Interviewer: What is the target, and where does the binder sit?

Designer: It is immunity protein 26 of a Burkholderiaceae polymorphic toxin system. The binder, a nanobody, is modelled against a long loop and nearby strands. All structures and outcomes here come from comparing predicted complexes, and none is measured.

Interviewer: The target sequence is: MKMKEVINLLDGGKKSDPVLGDVFVMHMKGIGFIPGMVVKDDMKYGSERLYLIYIYNEISEDKNIGFRLVKENMIVPPALVTKMDWRANGGFEIIGNTQKAGMDVFKNHCFYDDLRMRYIDQNKEVCEKFDPCGIYAISNIGSEAISIYEKLNPGIEIVE

The starting nanobody, numbered sequentially rather than by an antibody scheme, is: DVQLVESGGGSVQAGGSLRLSCAASGKTIDDYAMGWFRQAPGKEREGVAAGLAIIDLTYYADSVKGRFTVSLDNAENTVYLQMNSLKPEDTALYYCAAVPLSGTSVLRPSSYDYWGQGTQVTVSS

Folding the sequences together gives this model.
């Protein structure tokens, strides 16, 4: 089964850079609309600004999605992305912001640094593994979509 | 369980305005998607507008965009539908509905668990 046959992302919408607390949606063809939130915007990889996002285990058939922003209900671990995932065709689409309601977020975040074979926290300080634990790497909507699809369809093989 | 009571319906000339209210009790609306629906004689119940109380998100049917505004007042546990530029085709029984938040399509009647009794809106030519 080829990636493009099972994963179709949004054809794009209004392109805008994210801010802290932005709520966004991604669209996976054959799955539905899945919401996420920008939970940190103060991390860097070199000079590149990284955004820490939660993607929730909330799936709707259409864009008019009602969902919970409960930090224990992520479908995949927290991910680090760049602003390009909101600018690219088929990218994340901002639908609102939580500033009025506040954010339900973990105080601390763990990341596996595969290059150095160790765990670090959100301040890049070495730590022992703790949850939530993601990967210290630049991710993107495509990689997250594959992880979500594989989570929802165990045993399916997705190839390029 | 949440109980919903609509009010504010009535008769109005085309081009006029009405404001519907939906008072919720039993549960705070913070945990719910709140929707407005309508049913004209001989037609299926259809989604009009919806909102999530916990974030500033609102949704509208294409036929009412720009004319209707949904708002949620968490302090009063009340949802409003401001209807402007009313047309005869807006004539219907209007319902308030609620469903606990989970990945749902908030403009679909089948998504909703709790319903009010309805309030009539009649728009004359």
């Amino acid at each position: 089964m080829k990636m493009k046959e099972v994963i179709n992302l949004l054809d794009g919408g209004k392109k805008s850079d994210p801010v802290l607390g932005d709520v966004f949606v991604m669209h996976m063809k054959g799955i539905g609309f899945i919401p996420g939130m920008v939970v940190k915007d103060d991390m860097k990889y070199g000079s590149e600004r990284l955004y820490l996002i939660y993607i929730y285990n909330e799936i709707s058939e259409d864009k008019n999605i009602g969902f919970r922003l409960v930090k224990e209900n992520m479908i995949v671990p927290p991910a680090l992305v760049t602003k390009m995932d909101w600018r690219a065709n088929g990218g994340f689409e901002i639908i609102g912001n939580t500033q009025k309601a506040g954010m339900d977020v973990f105080k601390n975040h763990c990341f596996y640094d595969d290059l150095r074979m160790r765990y670090i926290d959100q301040n890049k300080e070495v730590c022992e593994k703790f949850d939530p634990c993601g990967i210290y790497a630049i991710s993107n909507i495509g990689s997250e979509a594959i992880s979500i699809y594989e989570k929802l369809n165990p045993g399916i093989e997705i190839v390029e | 369980d949440v109980q919903l009571v609509e009010s504010g319906g009535g008769s109005v000339q085309a081009g006029g305005s009405l404001r519907l209210s939906c008072a919720a009790s039993g549960k705070t609306i913070d945990d719910y998607a709140m929707g407005w629906f309508r049913q004209a004689p001989g037609k299926e119940r259809e989604g009009v507008a919806a909102g999530l109380a916990i974030i500033d998100l609102t949704y509208y049917a294409d036929s009412v965009k720009g004319r209707f505004t949904v708002s949620l007042d968490n302090a009063e546990n009340t949802v409003y539908l401001q209807m402007n530029s009313l047309k005869p085709e807006d004539t219907a029984l209007y319902y308030c509905a609620a469903v606990p938040l989970s990945g749902t399509s908030v403009l679909r009647p089948s998504s909703y668990d709790y319903w009010g009794q309805g309030t009539q809106v009649t728009v004359s030519s």

Each trial edits the parent, the best design so far. What does Ile55Thr/Asp56Leu do in CDR2?

Designer: Predicted affinity is much higher, and this becomes the parent. Ile55 touches target Phe67, Leu69 and Thr98; the smaller threonine keeps Leu69 and hydrogen-bonds to Thr98 through its backbone. Asp56 only grazes the target, and Leu56 finds no steady partner here. Binder Leu57 shifts from target Phe67 and Ile95 to Val23 and Gly96. CDR2 may sit better, but neither edit can take sole credit.

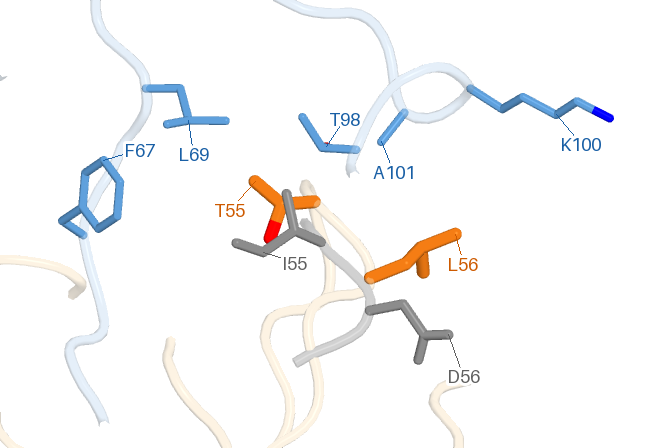
Ile55Thr/Asp56Leu, with old side chains gray, new ones orange, and target Phe67, Leu69, Thr98, Lys100 and Ala101 blue. The close-ups each come from a single predicted structure, whose polar contacts are dashed; the text goes by what most predictions agree on, which may be fewer bonds.

Interviewer: And Ser102Thr/Ser105Gly in CDR3?

Designer: It underperforms badly in silico, with no reliable binding pose. Ser102 hardly meets the target, whereas Ser105 hydrogen-bonds to target Ser60. Glycine removes that hydroxyl and may loosen the loop.

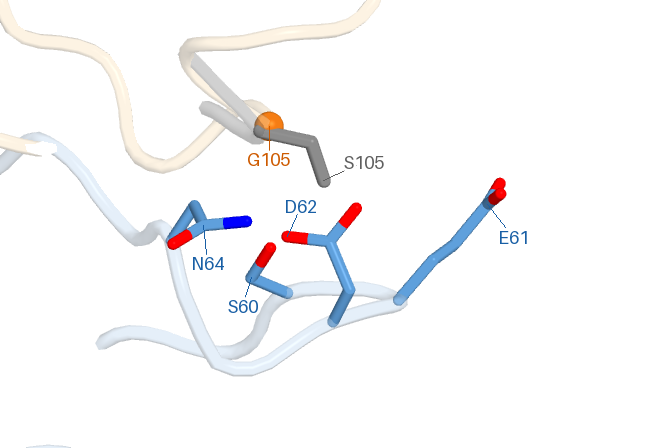
Ser105Gly overlaid on the parent's pose, near target Ser60 and Asp62.

Interviewer: What about Tyr59Arg/Thr104Val, spanning CDR2 and CDR3?

Designer: That is expected to be a far weaker binder, and its placement is uncertain. Tyr59 lies against target Asn64 and Ile65 and hydrogen-bonds to the Ile65 backbone, a fit that flexible, charged arginine may not reproduce. Thr104 bonds to target Gly66 through its backbone, which valine could in principle preserve.

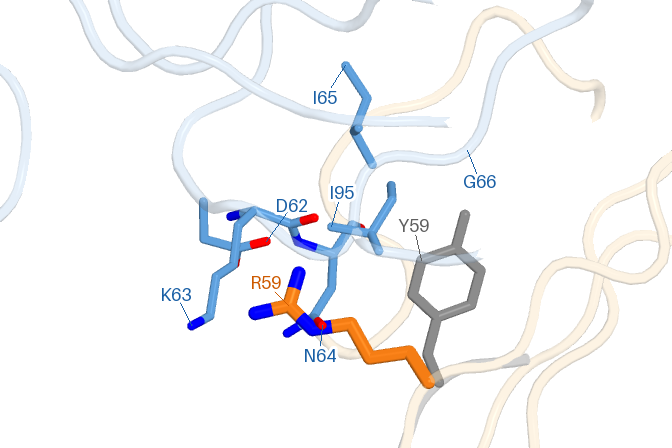
Tyr59Arg overlaid on the parent's pose, near target Asn64 and Ile65.

Interviewer: How does Gly103Asn/Thr104Val fare in CDR3?

Designer: It outperforms the parent in silico, and both edits carry forward. Gly103 offers only backbone bonds, to target Glu58 and Gly66. Asparagine's amide bonds to Glu58 and the Ile59 backbone, and the residue rests against Ile65. Val104 keeps the backbone bond to Gly66 and adds packing there. Binder Ser105 and Arg108 leave target Ser60 and Glu61 for Asp62. Valine is evidently tolerable here, which suggests Arg59 is the trouble in the previous trial.

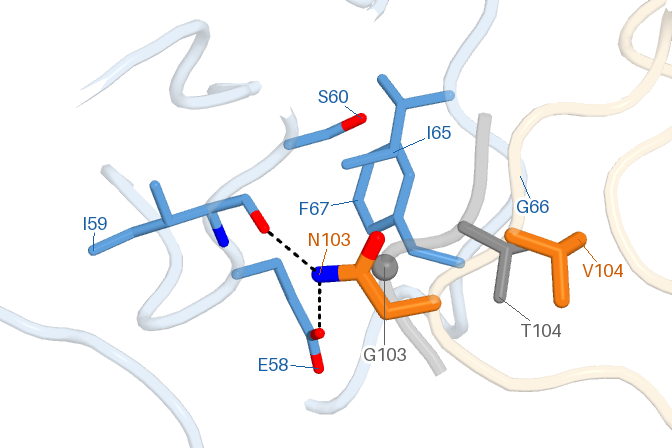
Gly103Asn/Thr104Val with target Glu58, Ile59, Ile65 and Gly66.

Interviewer: What happens with Ile54Phe/Asn103Asp?

Designer: Predicted affinity is much lower, and no dependable pose emerges. Ile54, in CDR2, only brushes target Arg68 and Ala101. Aspartate at 103 replaces a hydrogen-bond donor with a negative charge beside target Glu58, so repulsion is plausible.

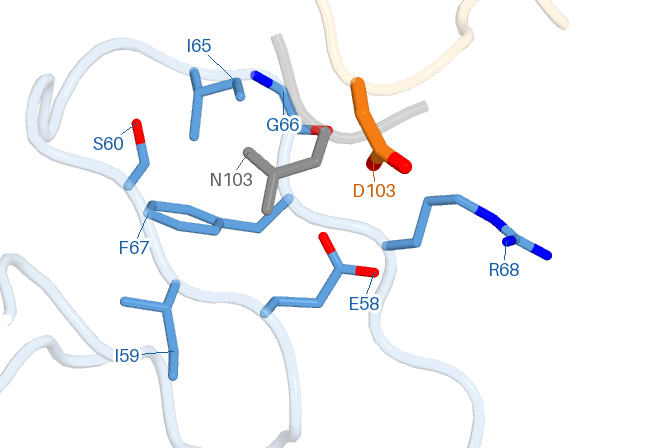
Asn103Asp with target Glu58, Ile59 and Ile65.

Interviewer: And Leu101Gly/Leu107Arg, both in CDR3?

Designer: The pair is predicted to be strongly deleterious, leaving the complex ill-defined. Leu101 covers target Gly66, Phe67 and Arg68, packing that glycine cannot supply. Arginine also brings a charge where Leu107 meets target Asn64.

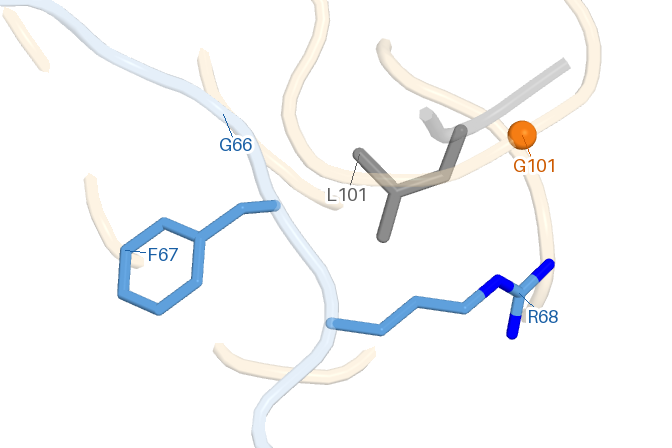
Leu101Gly overlaid on the parent's pose, near target Gly66, Phe67 and Arg68.

Interviewer: What does Leu52Ser/Ser105Lys give?

Designer: A much weaker binder is expected, with no settled pose. Serine probably loses the contact between CDR2's Leu52 and target Gly66. Lysine could complement target Asp62 in charge, but may be too long to replace Ser105's close hydrogen bond.

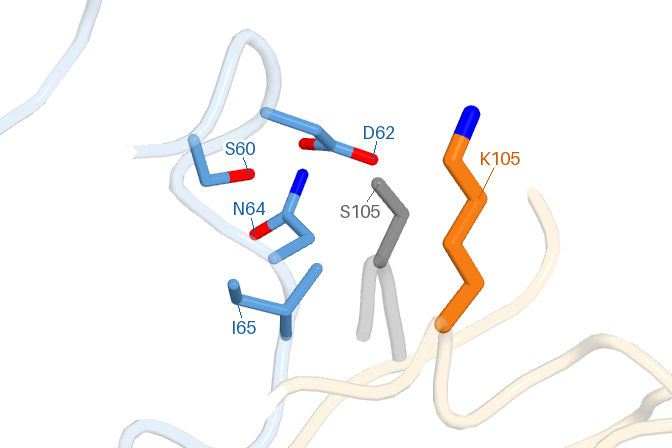
Ser105Lys with target Ser60, Asp62 and Asn64.

Interviewer: How about Leu57Tyr/Leu101Tyr?

Designer: It underperforms heavily in silico and cannot be placed reliably. Leu57 fits against target Val23 and Gly96, and Leu101 along Gly66 to Arg68. Either spot may be too tight for an aromatic ring.

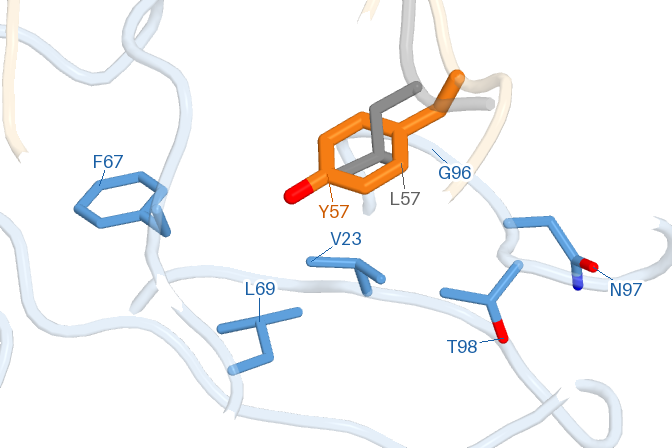
Leu57Tyr with target Val23 and Gly96.

Interviewer: And Asp31Gly/Tyr59Gln, which involves CDR1?

Designer: Predicted affinity is far lower. Glycine loses Asp31's salt bridge to target Arg68, while Gln59 keeps tyrosine's contacts. Binder Val106 gains contact with target Ile65, but Thr55, Leu101 and Asn103 each lose some packing. The missing charge pair and looser fit may both matter.

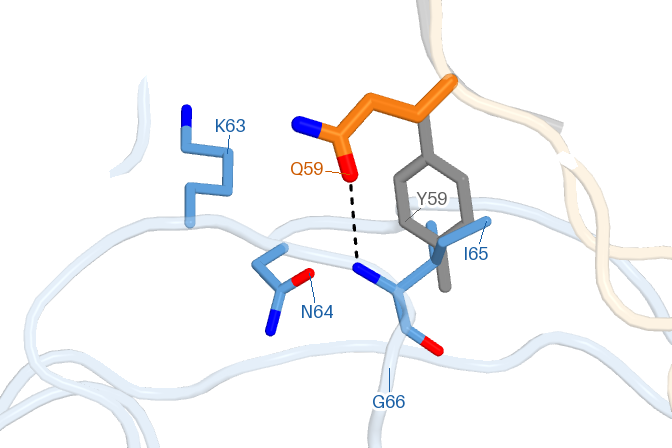
Tyr59Gln with target Asn64 and Ile65.

Interviewer: What about Leu101Ala/Val106Leu in CDR3?

Designer: It is predicted to be highly deleterious, with an uncertain pose. Alanine offers less surface than Leu101 to target Phe67 and Arg68. Val106 pairs backbone to backbone with target Asn64, and a longer side chain might disturb that alignment.

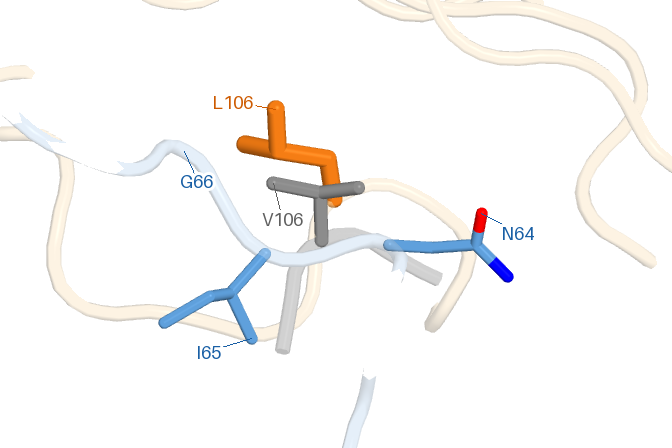
Val106Leu with target Asn64, Ile65 and Gly66.

Interviewer: How does Leu57Phe/Tyr59Gln compare?

Designer: It is expected to be a much weaker binder, and lacks a trustworthy pose. Since glutamine can keep Tyr59's contacts, I suspect the ring crowds target Val23 and Gly96, although both designs with Gln59 fare poorly.

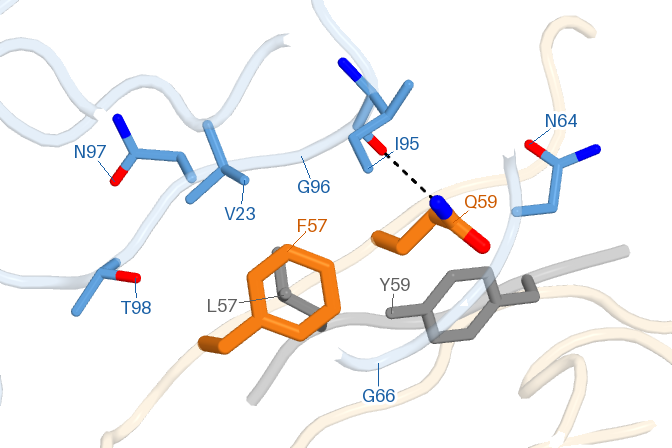
Leu57Phe/Tyr59Gln with target Val23, Asn64 and Gly96.

Interviewer: And Thr55Arg/Val104Phe?

Designer: Predicted affinity is sharply lower, and the binding mode is unresolved. Both parent residues are compact and make backbone bonds, to target Thr98 and Gly66 respectively. Bulky replacements may prevent such a close approach.

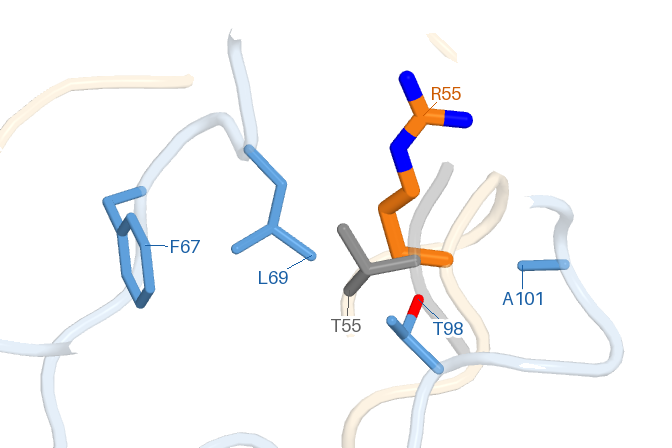
Thr55Arg overlaid on the parent's pose, near target Leu69 and Thr98.

Interviewer: What comes of Asp31Leu/Asn103Asp?

Designer: It underperforms by a wide margin in silico, without a credible pose. Leucine cannot form the salt bridge to target Arg68, and Asp103 would again face target Glu58. Both edits plausibly worsen the charge match.

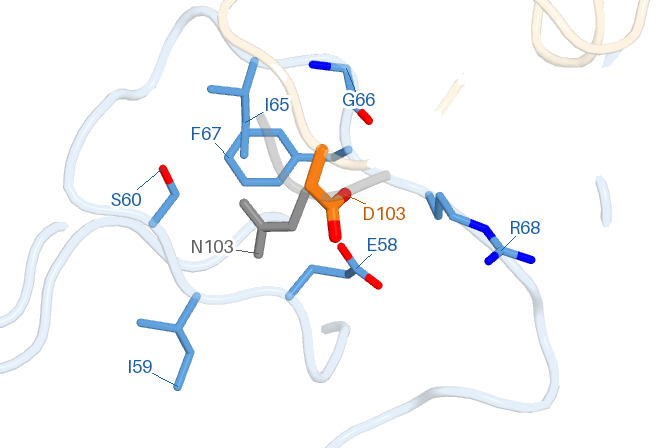
Asn103Asp with target Glu58, Ile59 and Arg68.

Interviewer: And Ser105Thr/Arg108Asp in CDR3?

Designer: This is predicted to be severely deleterious, with no clear placement. Ser105 and Arg108 both engage target Asp62. Reversing the charge at 108 probably turns a salt bridge into repulsion; threonine's share is unknown.

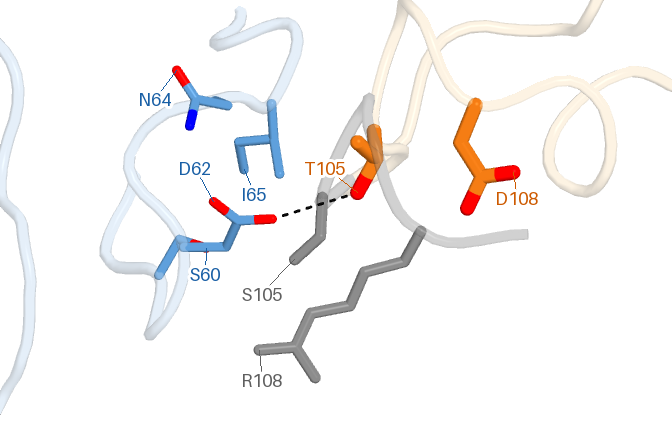
Ser105Thr/Arg108Asp with target Ser60, Asp62 and Asn64.

Interviewer: What does Tyr59Ile/Ser105Trp do?

Designer: A far weaker binder is expected, and its pose is unreliable. Isoleucine's side chain cannot hydrogen-bond to the target's Ile65 backbone, and tryptophan may not fit where serine meets target Asp62.

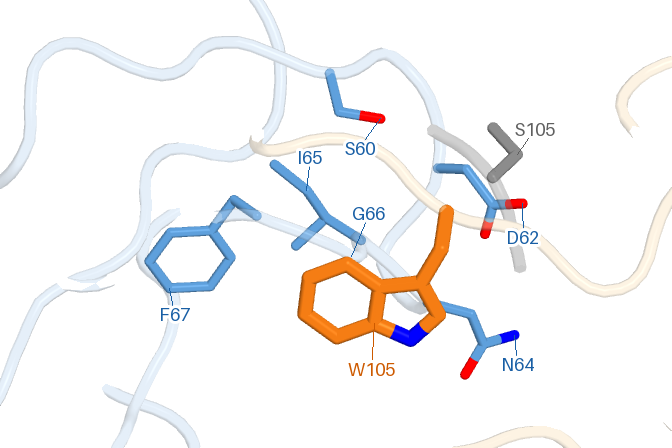
Ser105Trp overlaid on the parent's pose, near target Ser60 and Asp62.

Interviewer: How about Asn103Ala/Ser105Tyr?

Designer: Predicted affinity is much lower, with no convincing complex. Alanine removes the amide that bonds to target Glu58 and Ile59, while tyrosine may crowd the loop around target Asp62.

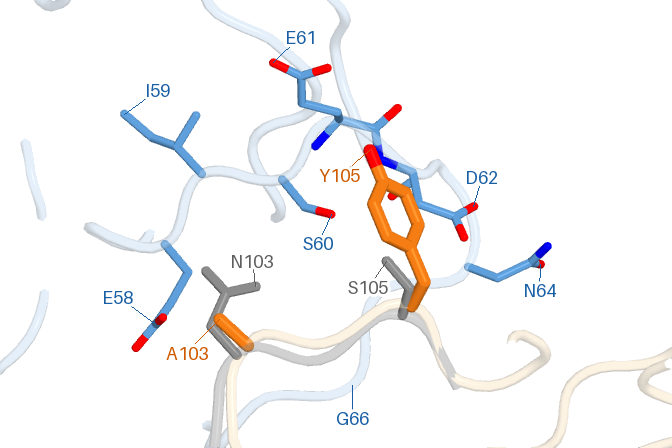
Asn103Ala/Ser105Tyr overlaid on the parent's pose, near target Glu58, Ile59 and Asp62.

Interviewer: And Leu52Phe/Tyr59His in CDR2?

Designer: It greatly underperforms in silico. Phe52 still touches target Gly66. His59 keeps the bond to the Ile65 backbone and adds one to Asn64, but no longer packs against Ile65. Binder Asn103 also loses its packing there, as does Ser105 against Asp62. The added bond apparently cannot offset a looser fit.

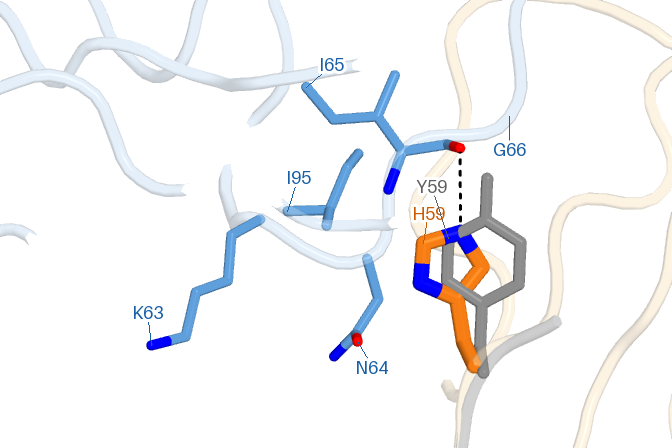
Tyr59His with target Asn64 and Ile65.

Interviewer: Which design is best overall?

Designer: Ile55Thr/Asp56Leu/Gly103Asn/Thr104Val, with a confidently modelled interface and much higher predicted affinity than the start. In this complex, Leu56 does rest against the target's helical Lys100 and Ala101.

Its sequence is: DVQLVESGGGSVQAGGSLRLSCAASGKTIDDYAMGWFRQAPGKEREGVAAGLAITLLTYYADSVKGRFTVSLDNAENTVYLQMNSLKPEDTALYYCAAVPLSNVSVLRPSSYDYWGQGTQVTVSS

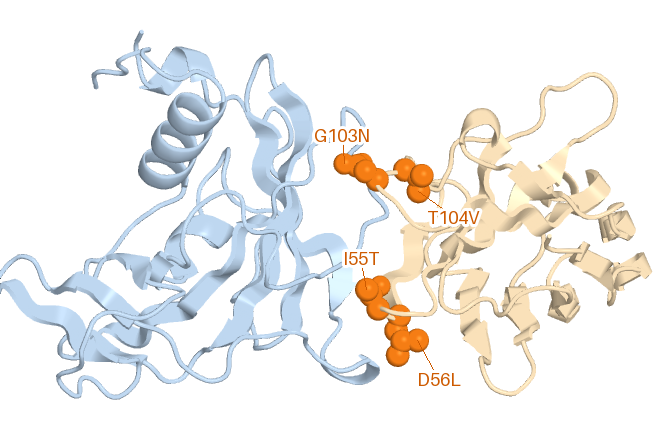
The final complex, target pale blue and binder pale orange, with side chains that differ from the start as orange spheres.

Interviewer: So what does this target want from a binder?

Designer: The predictions favor a close fit along the target loop from Glu58 to Leu69. Binder Val104 and Val106 pair with its backbone, while Asn103, Tyr59 and a small Ser105 supply side-chain hydrogen bonds. Leucines at 52, 57, 101 and 107 provide packing, alongside a compact Thr55. Asp31 and Arg108 complement target Arg68 and Asp62.

They disfavor acidic residues at binder positions 103 and 108, bulk at 55, 104 and 105, aromatic rings at 57, trimming Leu101, and replacing Tyr59. Because the edits come in pairs, each single-position preference remains an inference.